# Tuning a minibinder's interface with Hcp

The target is the type VI secretion system tube protein Hcp from Cellulomonas.

Target sequence: MTTYLRLESIDGDAASRGHEKWIEVDSISWGAAAATSAGSGRASGRVTPEPLRLTTRPGRHSPGVLRALLDGTKVPSARVERTAGGEQEVTVERWELTNARVVAHTRDVADDAGTESITLEYGRVAYSVILRTASGKVGKTFTTAWDTATGIVT

Starting minibinder sequence: DEEEEEESSEHSRALRSLAREAVRFAKANGIDSELSVLMLFLGMAQAAGQKVSQEQMAEILALMAKLMKEAS

Nothing here is measured in a lab, and every structure and outcome is a computer prediction.

## The binder's second helix

Trial 1 gives the binder glutamate in place of Leu35 and lysine in place of Met44. Its affinity is estimated to be lower than that of the starting design, which remains the best design so far. Leu35 originally rests against the target's Trp30, Gly31, Ala32 and Trp146, and Met44 against its Phe142. The variant cannot be placed reliably on the target. Charges probably suit these largely nonpolar surfaces poorly, though either replacement could be responsible.

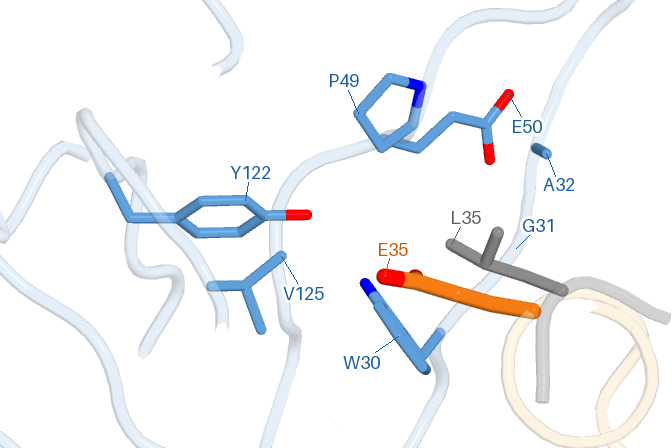
Glutamate in place of Leu35, overlaid on the earlier pose near target Trp30, Gly31 and Ala32, with the old side chain gray, the new one orange and target residues blue. Dashes in these pictures mark polar contacts in a single prediction; the text counts only contacts that most of the models share.

Trial 2 tries lysine in place of Gln46. The predicted bond with the target is stronger, and this becomes the best design so far. Glutamine simply lies against the target's Thr154. Lysine keeps that contact and adds hydrogen bonds to the backbone of the target's Thr143 and Thr154. Its long, flexible chain and terminal amine are well suited to reaching backbone oxygens, which may explain the gain.

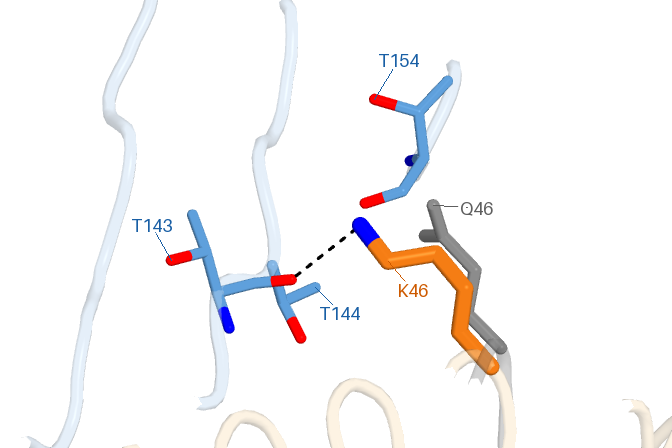
Lysine in place of Gln46, with target Thr143, Thr144 and Thr154.

Trial 3 puts glutamine in place of Leu35. Modelled recognition of the target is poorer, so leucine stays. Glutamine still meets the target's Trp30 and Gly31, touches its Ala32 and forms a backbone-to-backbone hydrogen bond with its Trp30, but loses leucine's contact with its Trp146. The binder's Leu61 also reaches target Val47. These additions apparently cannot repay the loss of a hydrophobic side chain beside the tryptophans.

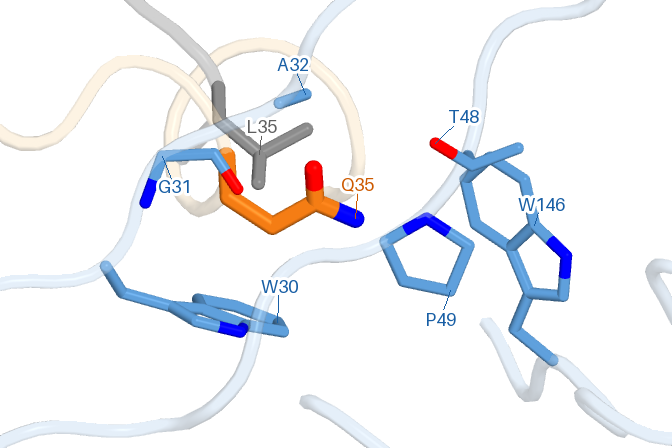
Glutamine in place of Leu35, with target Trp30, Gly31, Ala32 and Trp146.

Trial 4 combines phenylalanine in place of Met39 with lysine in place of Glu55. The pair is expected to raise affinity, and both are carried forward. Like methionine, Phe39 nestles against the target's Trp30, Tyr127, Thr144 and Trp146, with a backbone hydrogen bond to that threonine. A rigid ring may fit these aromatic neighbors better than a flexible chain. Position 55 has no lasting target contact in either form, but its charge reversal could still contribute, so neither replacement can take sole credit.

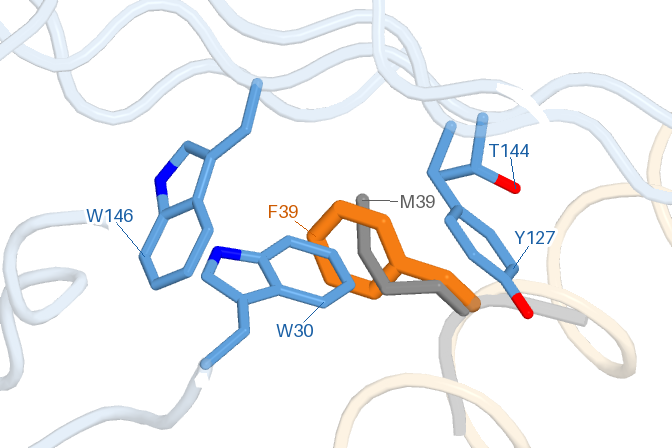
Phenylalanine in place of Met39, among target Trp30, Tyr127, Thr144 and Trp146.

## The connecting loop and neighboring helices

Trial 5 introduces tryptophan in place of Ile31 and isoleucine in place of Leu40. The predicted result is a large loss of binding relative to the best design so far, and both are discarded. Ile31, in the loop between the first two helices, lies against the target's Glu93 and Val129, while Leu40 meets its Val129 and Phe142. No dependable pose emerges for the variant. Tryptophan may be too bulky, or isoleucine's branch near the backbone may disturb the helix's fit.

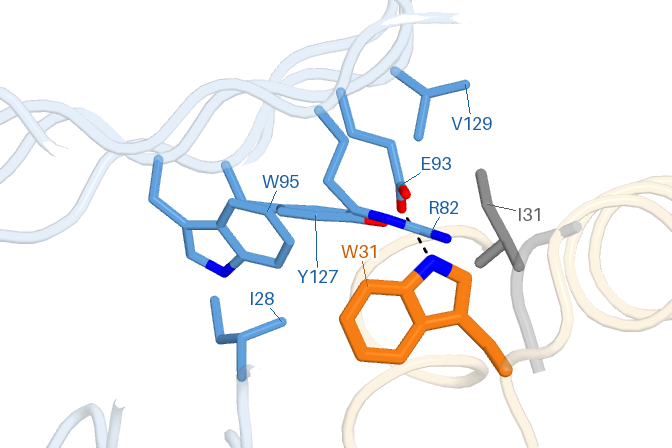
Tryptophan in place of Ile31, near target Glu93, Trp95 and Val129.

Trial 6 tests phenylalanine in place of Leu38. Estimated affinity is far lower than that of the best design so far, so leucine is retained. Neither side chain at this second-helix position holds a contact with the target. Elsewhere, the binder's Leu35 and Phe39 pick up target Pro49, and its Leu61 picks up target Val47. These contacts do not explain the drop, although the larger ring might upset the binder's own packing.

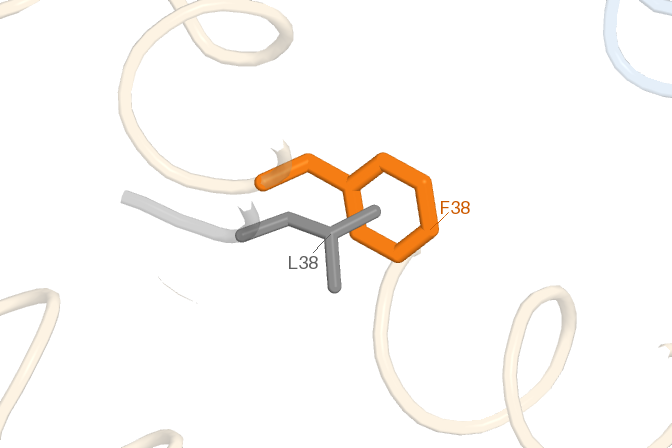
Phenylalanine in place of Leu38, with no target residue near enough to be drawn.

Trial 7 pairs isoleucine in place of Ser36 with phenylalanine in place of Met44. The computed bond with the target is much weaker, and neither is kept. Ser36 sits against the target's Tyr127 and Met44 against its Phe142, whereas the variant's position on the target is uncertain. Both replacements add bulk where surfaces already meet, so crowding at one or both sites is plausible.

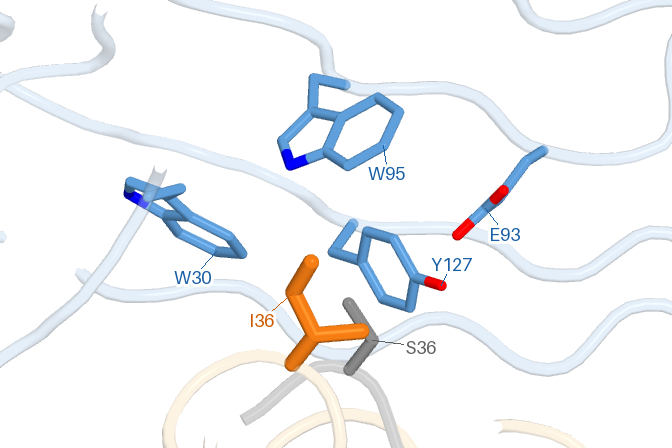
Isoleucine in place of Ser36, near target Trp30, Trp95 and Tyr127.

Trial 8 uses phenylalanine in place of Leu61. Predicted recognition is poorer, leaving the best design so far unchanged. In that design, this third-helix leucine has no consistent partner on the target, while the new ring reaches target Ala34. The contacts offer no reason for the decline, but they show that touching more of the target need not help.

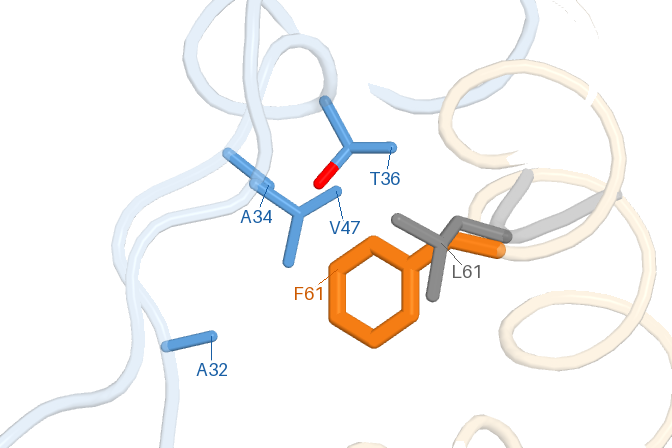
Phenylalanine in place of Leu61, with the old binder overlaid on the new pose near target Ala32, Ala34 and Val47.

## Along the target's Phe142 and Thr144

Trial 9 brings leucine in place of Phe25 and proline in place of Ala47. Together they are expected to leave affinity about the same, and they are not adopted. Phe25, in the first helix, spans the target's Leu131 and Phe142, whereas leucine reaches only Leu131. Pro47 just grazes target Phe142, on which alanine rests, and the binder's Lys46 loses its hydrogen bonds to the target backbone. The contacts do not explain why the prediction holds up, and they suggest that those hydrogen bonds are not indispensable.

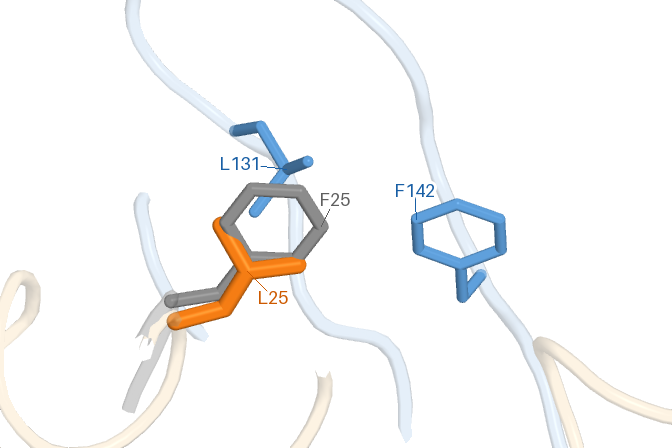
Leucine in place of Phe25, beside target Leu131 and Phe142.

Trial 10 has asparagine in place of Phe25 and serine in place of Lys46. Binding is predicted to fall below that of the best design so far, so both are dropped. Asn25 keeps the target's Leu131 but loses its Phe142, and the short Ser46 gives up lysine's contacts with target Thr143 and Thr154. Trial 9 tolerates similar losses, so the cause may be the polarity at position 25, the complete loss of contact at position 46, or both.

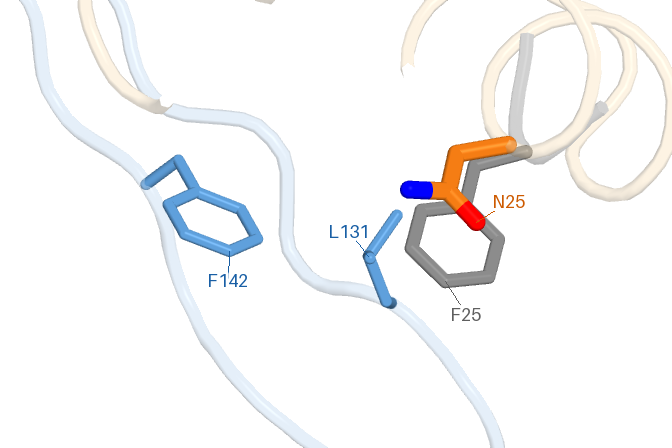
Asparagine in place of Phe25, beside target Leu131 and Phe142.

Trial 11 tries arginine in place of Leu42. The variant's affinity is estimated to be lower, and leucine stays. Leucine rests on the target's Thr144, and arginine extends from there to its Val153 as well. The new charge finds no salt bridge or hydrogen bond on the target, so shielding it from water may cost more than the extra contact returns.

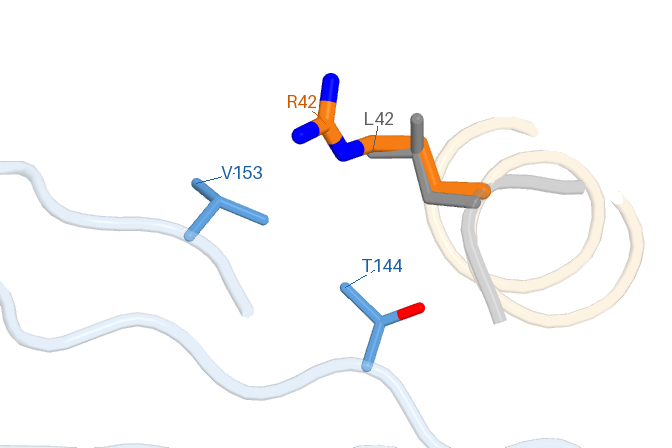
Arginine in place of Leu42, with target Thr144 and Val153.

Trial 12 puts glutamate in place of Ala47. The modelled bond is weaker than in the best design so far, which keeps alanine. Both side chains lie against the target's Phe142, and glutamate forms no salt bridge with nearby target Lys140. Since the variant containing proline here fares about as well as the one with alanine, the likely problem is a larger, charged group against a nonpolar ring.

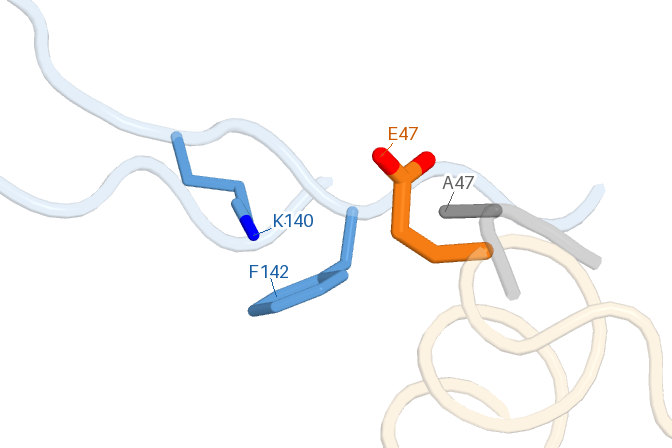
Glutamate in place of Ala47, near target Lys140 and Phe142.

## Around the target's Trp30

Trial 13 tests tyrosine in place of Ser33. Predicted recognition is far poorer, and the replacement is set aside. This loop serine lightly brushes the target's Trp30, while tyrosine only skims its Ile28, and the binder shifts position. The binder's Leu35 gains target Pro49 and its Met57 gains target Trp146, but its Lys46 loses the hydrogen bond to target Thr154. The ring seems too large for the original arrangement.

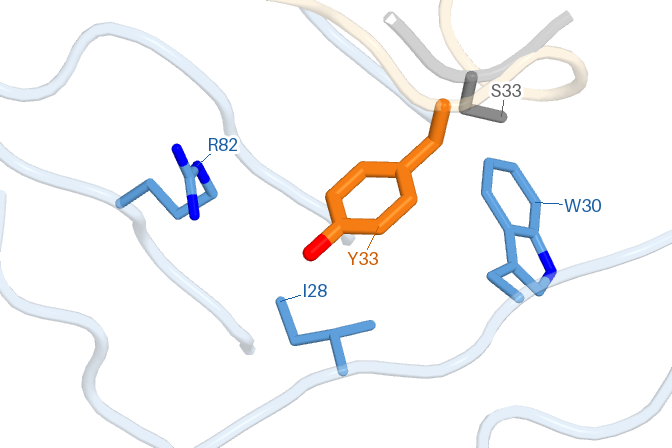
Tyrosine in place of Ser33, near target Ile28, Trp30 and Arg82.

Trial 14 combines methionine in place of Gly30 with tyrosine in place of Ser33. The pair is expected to lower affinity sharply, so the loop stays as it is. Gly30 makes only glancing contact with the target's Arg82, whereas methionine hydrogen-bonds to it through the backbone and touches target Met1. Tyr33 trades serine's faint contact with target Trp30 for packing against target Ile28 and Trp95. Tyrosine alone already brings a large predicted loss, and methionine fails to rescue it despite the added contacts.

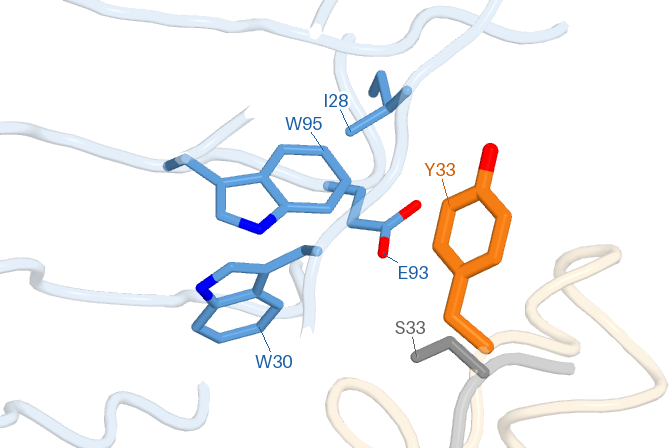
Tyrosine in place of Ser33, with target Ile28, Trp30, Glu93 and Trp95.

Trial 15 introduces arginine in place of Leu35. The computed result is a loss of binding relative to the best design so far, and leucine is retained. Leucine here touches the target's Trp30 and Gly31. Arginine keeps the first, loses the second, hydrogen-bonds to the backbone of target Thr48 and forms a salt bridge with target Glu50. As with glutamine and the glutamate-containing variant, the inference is that this position prefers a hydrophobic side chain, even when polar partners are within reach.

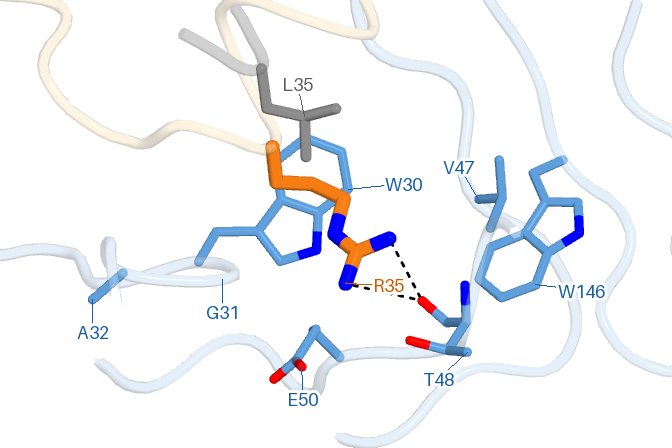
Arginine in place of Leu35, with target Trp30, Gly31, Thr48 and Glu50.

## The first helix and the aromatic patch

Trial 16 gives the binder serine in place of Asp1 and leucine in place of Asn29. Estimated affinity is higher, making this the best design so far. Leu29, at the end of the first helix, preserves asparagine's backbone hydrogen bond to the target's Arg82 and adds a nonpolar contact with its Val92. Position 1 has no stable target contact before or after. Leucine is therefore the likelier source of the gain, although it is not tested alone.

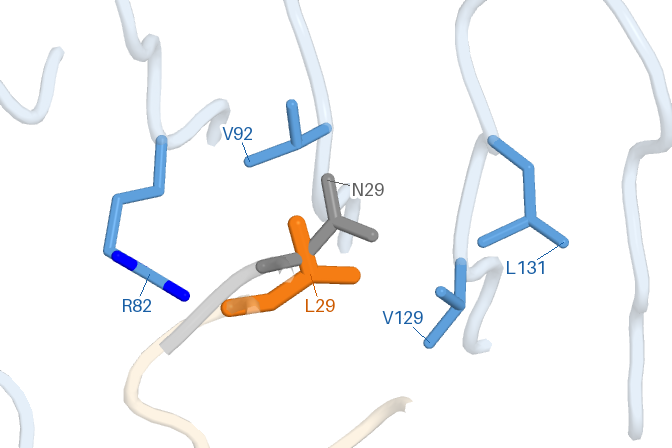
Leucine in place of Asn29, with target Arg82, Val92, Val129 and Leu131.

Trial 17 uses valine in place of Phe39 and valine in place of Leu61. The predicted bond is far weaker, and neither is kept. Phe39 lies among the target's Trp30, Tyr127, Thr144 and Trp146, while Leu61 has no persistent target contact. The variant yields no trustworthy pose. Valine is probably too short to cover a patch that methionine and phenylalanine both span, though the replacement at position 61 may also contribute.

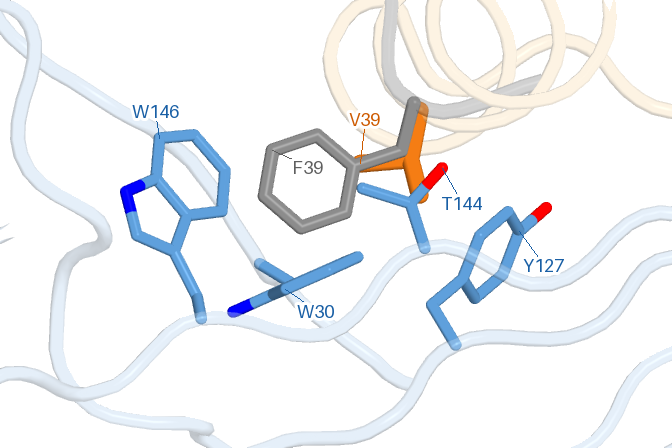
Valine in place of Phe39, near target Trp30, Tyr127, Thr144 and Trp146.

## The interface as a whole

The best design overall comes from trial 16 and carries Ser1, Leu29, Phe39, Lys46 and Lys55. It is predicted to bind far better than the starting design, and its interface is modelled with confidence.

Final sequence: SEEEEEESSEHSRALRSLAREAVRFAKALGIDSELSVLFLFLGMAKAAGQKVSQKQMAEILALMAKLMKEAS

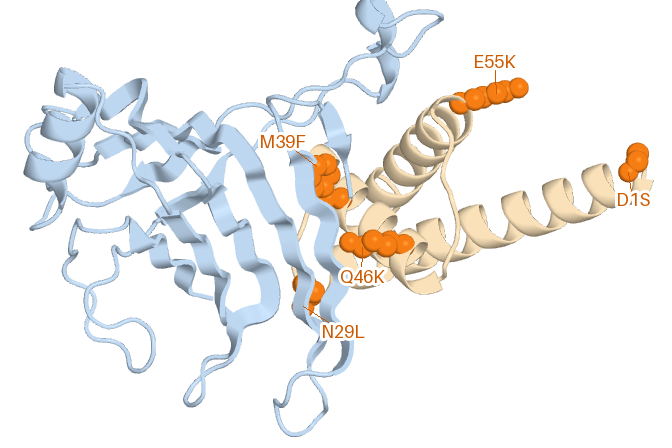
The final complex, with the target pale blue, the binder pale orange and side chains that differ from the start as orange spheres.

The predictions favor a mostly hydrophobic second helix laid across the target's strands. Binder position 39 suits a large nonpolar side chain such as phenylalanine against the target's Trp30, Tyr127 and Trp146, with leucine alongside at position 35. The binder's Leu40, Met44 and Ala47 cover target Phe142, its Leu42 rests on target Thr144, and its backbone at positions 39 and 43 hydrogen-bonds to that same threonine.

Around this core, the favored binder has a long lysine at position 46 reaching the target backbone, Leu29 against target Val92, Ile31 against target Val129, and a nonpolar residue at position 25 against target Leu131. It keeps small serines at positions 33 and 36, though only the first is tested alone.

The predictions argue against polar or charged side chains at binder position 35, arginine at 42, glutamate at 47, tyrosine at 33 and phenylalanine at 38 or 61. Many of these add contacts and still lose predicted affinity, so a side chain's size and polarity appear to matter more than how much of the target it touches.